Engineer: The target is the protein component of bacterial ribonuclease P: MSLIDRIRDRDAFVRLRRDGLRVRSAPMWCSFVADSTIAPPQVAFAVSRALGNAVTRNRLRRRLRVILSNADVPNGLFLFGGRPPLGELTFVELEIRVAALLVAAQHARDQP

The starting binder is this nanobody, numbered sequentially along its chain: EVQLVESGGGVVQPGGSLRLSCAASGFTLSSYDMYWYRQAAGIERELIASIMKSGSIYYVDSVKGRFTISRDNSENTMYLQMNSLRAEDTGLYYCARAVDILVSRRPFSEDDWDYWGQGTLVTVSS

Backbone model:
């Protein structure tokens, strides 16, 4: 339902590091920069070797993209990552964490 | 208030066994993702086992087949059964409960992820 795009610009990662709202819902985290001019939202994944072998890491990225493409993702920039055992979670467990992160990010964006 | 108390550490010979306990208070243990970490001298804490609120259990490769995580919801206690212990298993063992949603404009530290116990020492010596 929702469109998402890949981060294409090196400056986007600088903005995420400098200005990003950090949200954690263990074992996942995200950094979010709200920006209504960035539509569709642009996303990237920080998936380290600690999360598993290449097969596991690629599956994790693929599942997260599917989940995000079906979610209501706020406009702006996102970097998603996590710690073990993120790479071993089921699809449903991943959906729950992504939903929690997005709800918290939207809520914090709407606060003064 | 969230509290976690580890117990069951001690000195054991290689090949031996220990059972660690993590008594939780201030929350229902089965409603949260729970973890066992260990920390050897001079290195960072490492995840060794987890039991998710869903019941899913995950181990790092170095302990698979030797360690078993479990929980007893009636006692609000998590356990780590450690068999076939090796010298490299020596360290301070912590149980941890994941913090709920955490939001910040500032970078988090690694200590912000979890509520921690004081740890229980396991020494495997020949």
């Amino acid at each position: 339902m929702s469109l998402i795009d890949r981060i294409r610009d090196r400056d986007a990662f600088v903005r995420l590091r400098r200005d990003g709202l950090r949200v954690r819902s263990a074992p996942m985290w995200c950094s979010f920069v709200a920006d209504s001019t960035i539509a569709p939202p642009q996303v990237a994944f920080a998936v380290s070797r600690a999360l598993g072998n290449a097969v596991t890491r690629n599956r994790l990225r693929r599942r997260l993209r599917v989940i995000l493409s079906n979610a209501d993702v706020p406009n702006g920039l996102f970097l998603f990552g996590g710690r073990p055992p993120l790479g071993e979670l089921t699809f449903v467990e991943l959906e729950i964490r992504v939903a929690a992160l997005l709800v918290a990010a939207q809520h914090a964006r709407d606060q003064p | 208030e969230v509290q976690l108390v580890e117990s069951g550490g001690g000195v054991v010979q290689p090949g031996g066994s220990l059972r660690l306990s993590c008594a939780a208070s201030g929350f229902t243990l089965s409603s949260y993702d729970m973890y066992w970490y260990r920390q050897a001298a001079g290195i960072e804490r490492e995840l060794i086992a987890s039991i998710m609120k869903s019941g899913s259990i995950y181990y790092v490769d170095s302990v698979k087949g030797r360690f078993t995580i479990s929980r007893d919801n009636s006692e609000n206690t998590m356990y780590l059964q450690m068999n076939s212990l090796r010298a490299e298993d020596t360290g301070l063992y912590y149980c941890a409960r994941a913090v709920d949603i955490l939001v910040s404009r500032r970078p988090f530290s690694e200590d912000d992820w979890d509520y921690w116990g004081q740890g229980t020492l396991v020494t495997v010596s020949s």

Analyst: Every structure and outcome here is a computed prediction, with no laboratory measurement behind it.

Engineer: The first trial is Y58R, in CDR2. Binder Tyr58 rests against target Pro85, Glu88 and Leu89, and hydrogen-bonds to Glu93 and the Glu88 backbone. Does the mutation bring stronger binding than the starting sequence has?

Analyst: No, predicted binding weakens. Arginine keeps the contacts with target Glu88 and adds a salt bridge there, but gives up Pro85, Leu89 and Glu93. A charge pair apparently cannot replace the ring's broad coverage. The starting design remains the parent sequence.

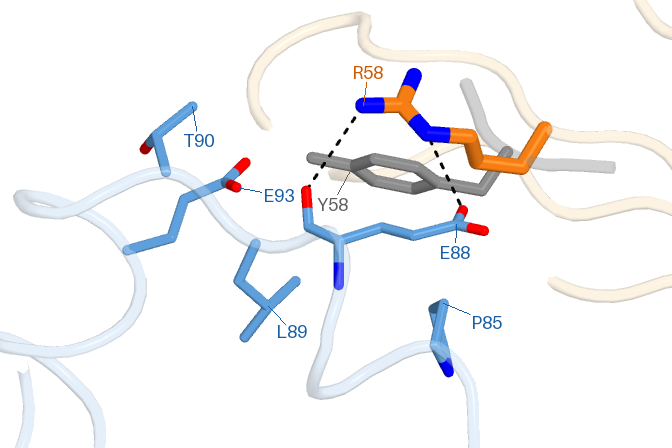
Y58R beside target Pro85, Glu88, Leu89 and Glu93, with the old side chain gray, the new one orange and target residues blue. Throughout, dashed lines are the polar contacts of just the one model drawn; a bond that most other predictions lack is treated as absent in the text.

Engineer: In CDR3, binder Leu102 makes a backbone-to-backbone hydrogen bond with Arg24, on a target strand. Gain, loss or no change from L102G?

Analyst: A predicted gain, and L102G enters the parent sequence. Glycine keeps the hydrogen bond, while binder Val99 now touches target Arg24. Having no side chain and more backbone freedom, glycine may let the loop settle better against the strand.

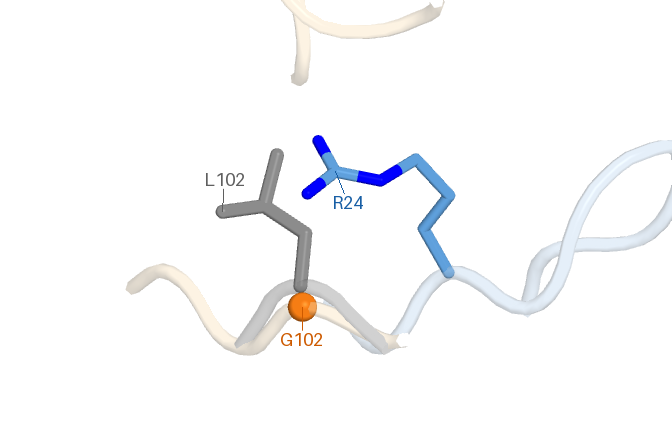
L102G shown with target Arg24.

Engineer: Binder Asp100 only grazes target Arg24, while Gly102 bonds to its backbone. Does D100T/G102L tend to improve or spoil binding?

Analyst: It tends to spoil it in the prediction, so the parent sequence stands. Binder Thr100 makes a backbone hydrogen bond to target Ser25 and Leu102 keeps its bond, but Val99 loses touch with target Arg24. Restoring leucine could explain the decline, leaving threonine's own effect unknown.

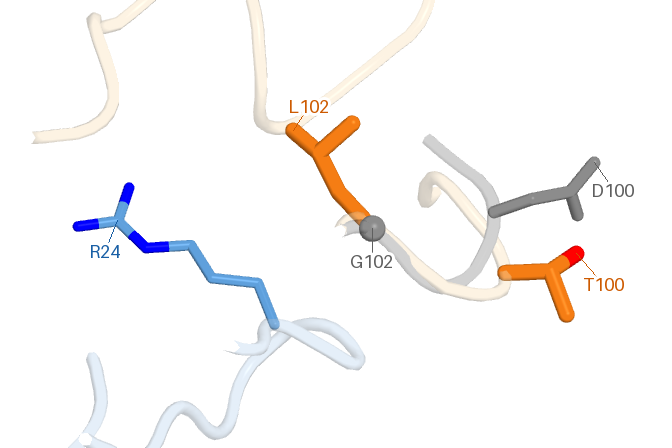
D100T/G102L shown with target Arg24.

Engineer: Trp113, in the binder's CDR3, lies against target Arg24, Ala26, Pro27, Met28, Trp29 and Arg83. If we make W113F, do we lose affinity?

Analyst: Yes, predicted affinity falls sharply. Phenylalanine finds no stable contact. Binder Tyr35 and Asp111 pick up contacts, but Val99, Pro107 and Phe108 each lose one along the target strand. The smaller ring probably cannot span the surface that tryptophan covers, which may unsettle the surrounding loop. Trp113 stays.

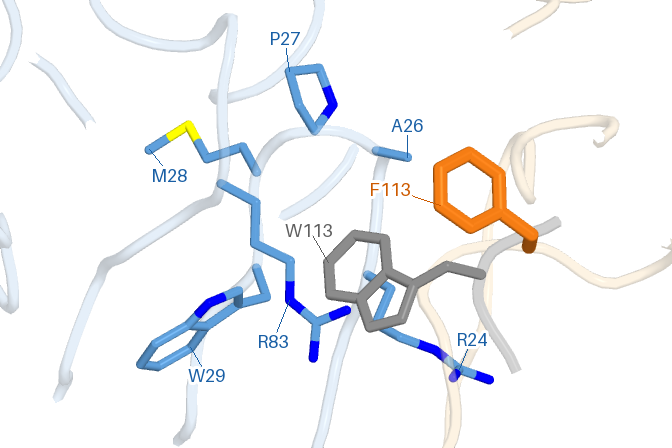
W113F among target Arg24, Ala26, Pro27, Met28, Trp29 and Arg83.

Engineer: In the same loop, Phe108 lies across target Arg22, Val23 and Arg24. If the binder carried F108Q, would its binding get stronger?

Analyst: No, it would be expected to weaken instead. Glutamine has no lasting contact, and binder Ile101, Pro107 and Asp112 lose contacts with the strand, although Arg105 and Trp113 gain some with the target. A flat, nonpolar ring likely suits the valine and the arginines' hydrocarbon stems better than a flexible amide does. Phe108 is kept.

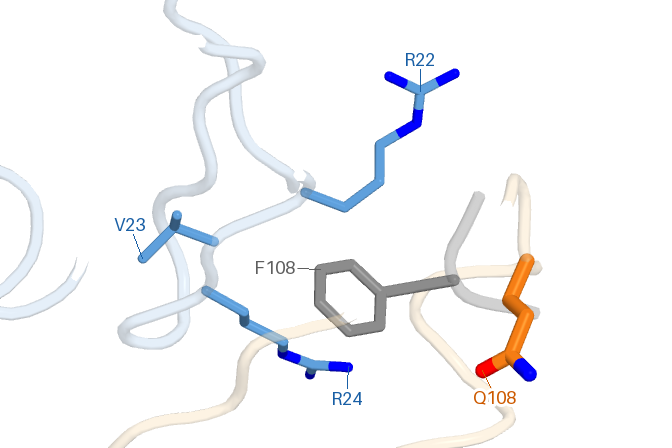
F108Q beside target Arg22, Val23 and Arg24.

Engineer: Binder Val103, also in CDR3, touches target Leu21. Does V103Y give stronger binding than the parent sequence?

Analyst: No, modelled binding weakens greatly. Tyrosine contacts target Val23 and Ala108 instead. Binder Glu110 gains a salt bridge with target Arg83, but binder Tyr58, Val99 and Ile101 each lose a contact. The bulky ring may shift the nanobody's seating, so valine remains.

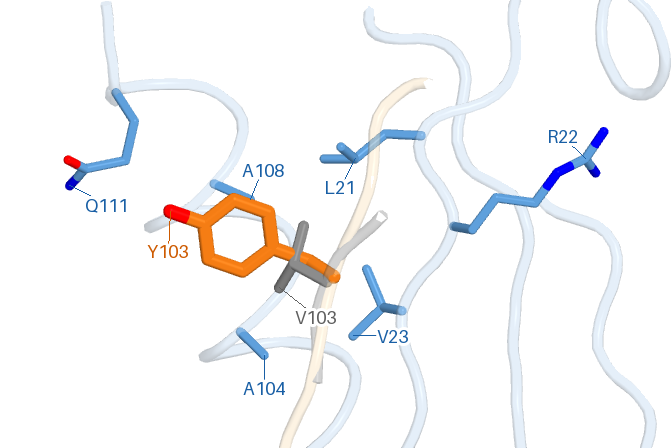
V103Y with target Leu21, Val23, Ala104 and Ala108.

Engineer: Back in CDR2, Ser56 hydrogen-bonds to Glu93 on a target helix. Gain, loss or no change from S56D?

Analyst: A large predicted loss, and serine stays. Aspartate puts a negative charge close to target Glu93. Binder Tyr58 also loses its hydrogen bonds to target Glu88 and Glu93 and its contact with Leu89. Repulsion between the carboxylates probably disturbs this whole patch.

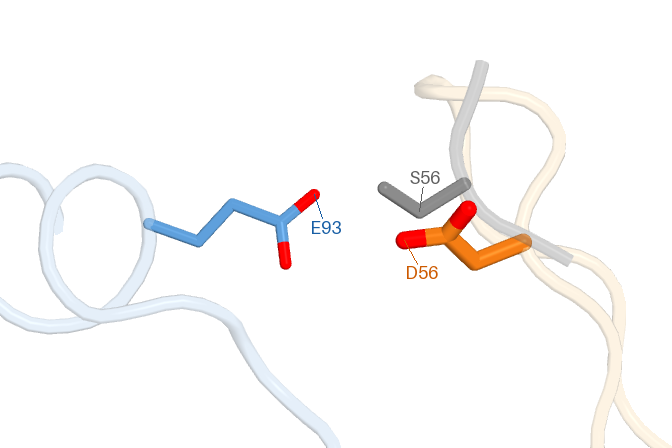
S56D beside target Glu93.

Engineer: In CDR3, Val99 touches target Arg24, and Asp114 forms a salt bridge with target Arg83. Does V99I/D114Y tend to improve or spoil binding?

Analyst: It tends to improve predicted binding, and both mutations join the parent sequence. Binder Ile99 still touches target Arg24 and adds a backbone hydrogen bond to it. Tyr114 only brushes target Arg83, but binder Glu110 takes over the salt bridge, and Arg105 gains a backbone hydrogen bond to target Arg22. The loop may be better seated, though neither mutation can be credited alone.

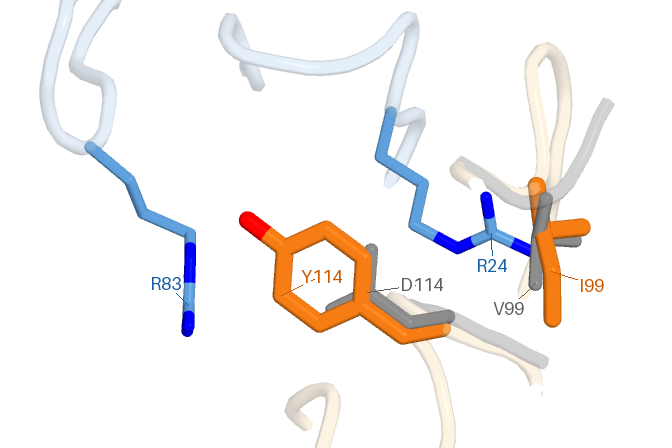
V99I/D114Y shown with target Arg24 and Arg83.

Engineer: Binder Glu110 now pairs with target Arg83. If we shorten it with E110D, do we lose affinity?

Analyst: No, computed affinity is about the same. Aspartate keeps the salt bridge, suggesting that either acid can serve here. Binder Arg105 loses its backbone bond to target Arg22 at no evident cost. With nothing gained, the parent sequence keeps Glu110.

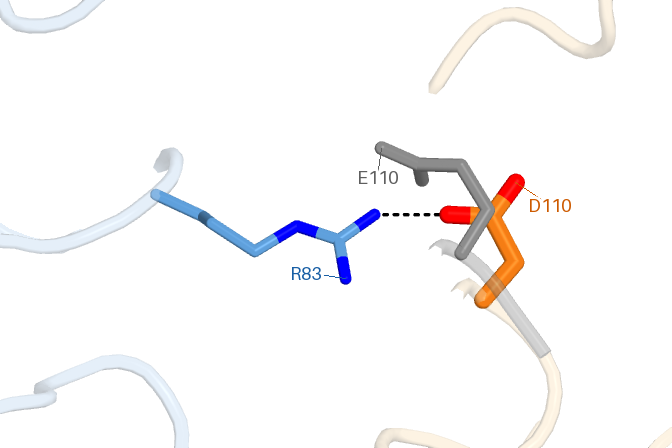
E110D beside target Arg83.

Engineer: Binder Gly102 bonds to the backbone of target Arg24, and Tyr114 lightly touches target Arg83. If the binder carried G102L/Y114D, would binding get stronger?

Analyst: No, it is predicted to weaken substantially. Leu102 keeps the backbone bond and presses against target Arg24, which Asp114 only skims. Binder Ile99 loses its hydrogen bond to that arginine, and Glu110 its salt bridge with target Arg83. Isoleucine alone seems unable to sustain the improved arrangement, but the two reversions' shares cannot be separated. Neither is kept.

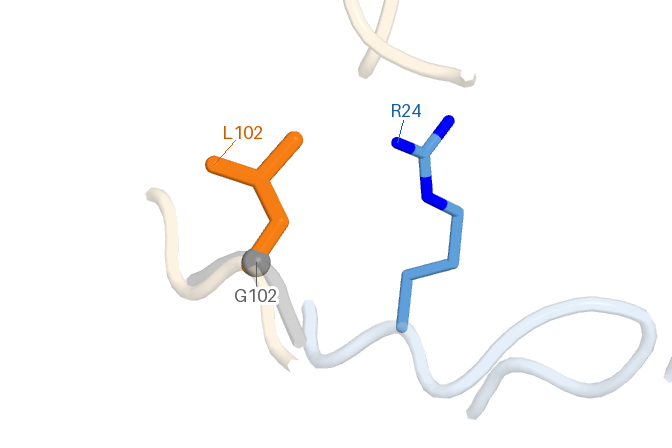
G102L shown with target Arg24.

Engineer: G102A adds just a methyl group where the binder pairs with the backbone of target Arg24. Gain, loss or no change?

Analyst: A predicted loss, so glycine stays. Alanine makes the same hydrogen bond, and the contacts do not explain the difference. Since leucine also fares worse, the loop may need a shape or close approach that glycine allows most easily.

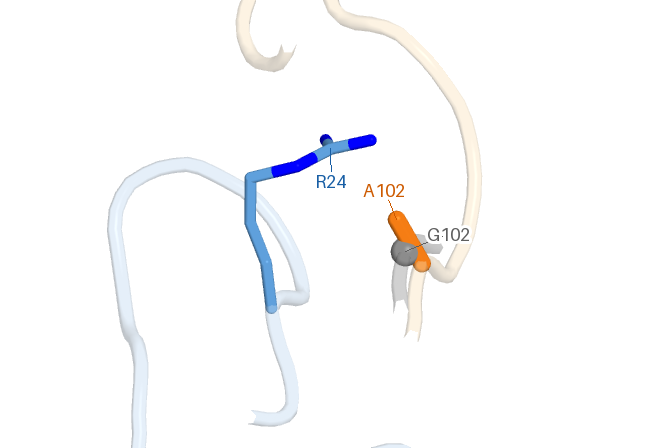
G102A beside target Arg24.

Engineer: Ser54, in the binder's CDR2, hydrogen-bonds to target Glu93. Does S54K tend to improve binding or spoil it?

Analyst: It tends to spoil modelled binding. Lysine makes only glancing contact with target Glu93 and Ile96, and no salt bridge replaces the hydrogen bond. Its charge is complementary, but the side chain is probably too long to put that charge where the hydroxyl sits. Ser54 is retained.

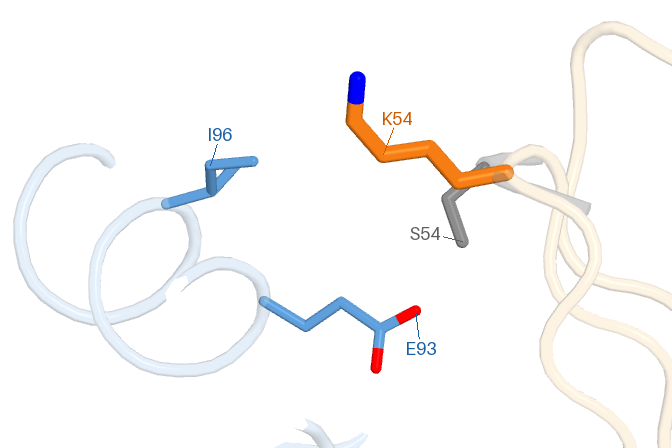
S54K near target Glu93 and Ile96.

Engineer: Binder Ser56 also bonds to target Glu93, while Arg105 in CDR3 leans on target Leu21 and has a backbone hydrogen bond to Arg22. If we make S56G/R105F, do we lose affinity?

Analyst: Yes, predicted affinity falls, and the pair is dropped. Phe105 preserves both of the arginine's contacts, whereas Gly56 has no persistent contact with the target. The missing serine hydroxyl is a plausible cause, but this trial does not isolate it.

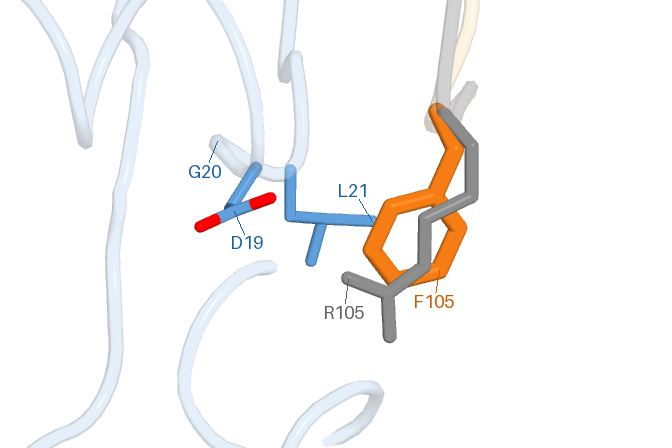
R105F near target Asp19, Gly20 and Leu21.

Engineer: Ser50, in CDR2, just reaches Pro85 in a target loop. If the binder carried S50D, would it bind more strongly?

Analyst: No, binding would be expected to weaken. Aspartate makes fuller contact with target Pro85, so the contacts alone do not account for the loss. Possibly the carboxylate sheds water against the nonpolar ring without finding a polar partner in return. Serine remains.

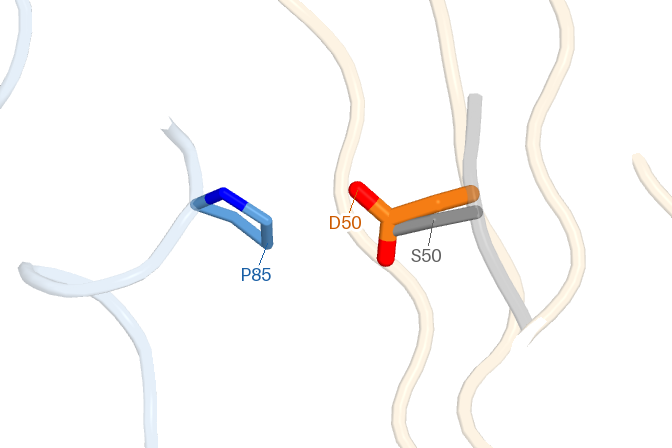
S50D beside target Pro85.

Engineer: Binder Asp100 still makes only slight contact with target Arg24. Does D100P bring stronger binding than the parent sequence?

Analyst: Yes, stronger binding is predicted, and D100P is carried forward. Pro100 forms a backbone-to-backbone hydrogen bond with target Ala26, necessarily through its carbonyl, since proline has no amide hydrogen. Binder Met52 gains contact with target Pro85, while Arg105 loses its backbone bond to target Arg22. Proline's restricted backbone may hold CDR3 in a shape that extends its pairing with the target.

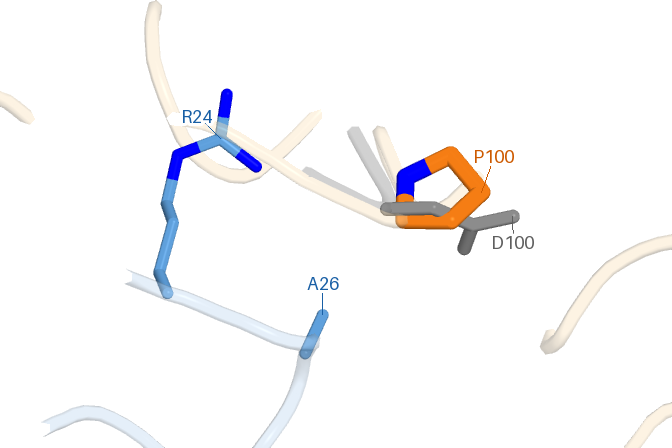
D100P shown with target Arg24 and Ala26.

Engineer: That leaves binder Arg105 resting on target Leu21. Gain, loss or no change from R105S?

Analyst: A computed loss, so arginine stays. Serine recovers the backbone hydrogen bond to target Arg22 but no longer touches Leu21. A side chain large enough to cover that leucine may matter more than the bond. Phenylalanine also reaches it, though its effect apart from S56G is unknown.

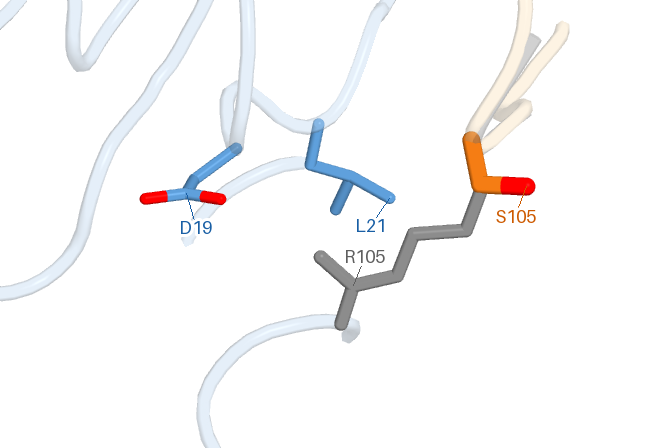
R105S near target Asp19 and Leu21.

Engineer: Binder Gly102 still pairs with the backbone of target Arg24. Does G102R tend to improve or spoil binding?

Analyst: It spoils predicted binding badly. The backbone bond survives, but the new arginine lies against target Arg24, bringing positive charges together. Binder Val103, Arg105 and Pro107 gain contacts, while Pro100 loses its bond to target Ala26 and Met52 its contact with target Leu89. Repulsion probably adds to the penalty seen with leucine and alanine. Glycine is kept.

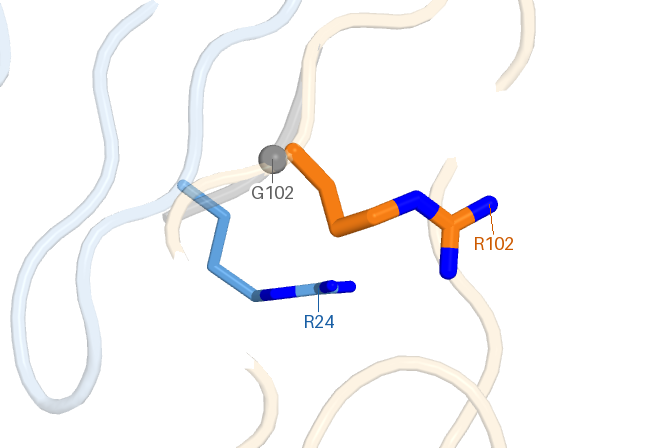
G102R beside target Arg24.

Engineer: Ser104, in the binder's CDR3, pairs backbone to backbone with target Arg22. If we make S104V, do we lose affinity?

Analyst: Yes, predicted affinity falls steeply, and serine stays. Valine keeps the bond and binder Val103 even gains contact with target Val23, so the contacts offer no explanation. A branched, nonpolar side chain might strain the loop, but that is conjecture.

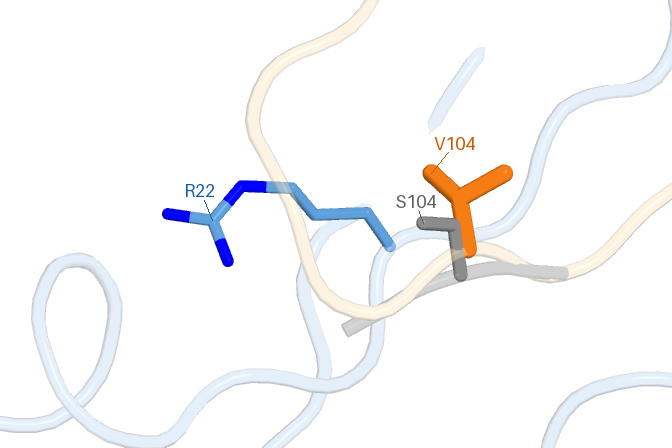
S104V beside target Arg22.

Engineer: Which design comes out best overall?

Analyst: The one carrying V99I/D100P/L102G/D114Y. It is predicted to bind far better than the starting nanobody, and its interface is modelled with confidence. Its sequence is: EVQLVESGGGVVQPGGSLRLSCAASGFTLSSYDMYWYRQAAGIERELIASIMKSGSIYYVDSVKGRFTISRDNSENTMYLQMNSLRAEDTGLYYCARAIPIGVSRRPFSEDDWYYWGQGTLVTVSS

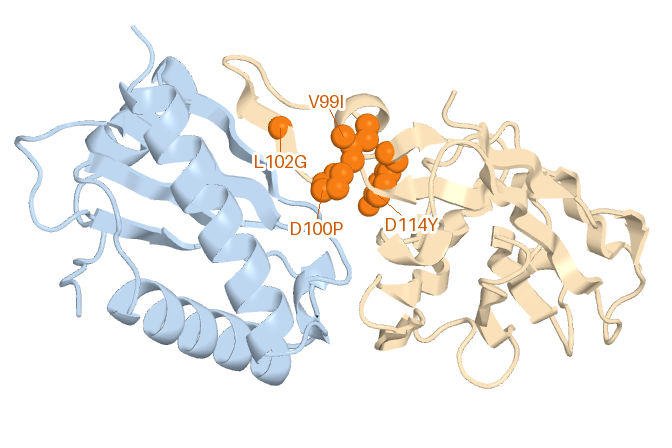
The whole final complex, with the target pale blue, the binder pale orange and the side chains that differ from the start as orange spheres.

Engineer: What does this target want from a binder?

Analyst: The predictions favor a CDR3 whose backbone pairs with the target from Arg22 to Ala26, through binder Pro100, Gly102 and Ser104. Loop shape seems central there, with proline preferred at 100, no side chain at 102 and serine over valine at 104. Around that pairing, they favor large aromatic rings at binder Phe108 and Trp113, plus a compact Val103 and a long side chain at 105 against target Leu21. Binder Ile99 and Tyr114 are favored as a pair, with either acid at 110 to meet target Arg83.

In CDR2, they favor short hydroxyl side chains at 54 and 56 for target Glu93, and tyrosine at 58 to cover target Pro85, Glu88 and Leu89. Binder Asp33 also pairs with target Arg97, and binder Tyr35, Leu47 and Met52 cover the target's Pro84 and Pro85, though no trial varies them.

The predictions argue against placing like charges beside target Glu93 or Arg24, setting an acid against target Pro85, adding bulk at binder positions 102 to 104, or trading broad aromatic contact for a smaller ring or a lone salt bridge.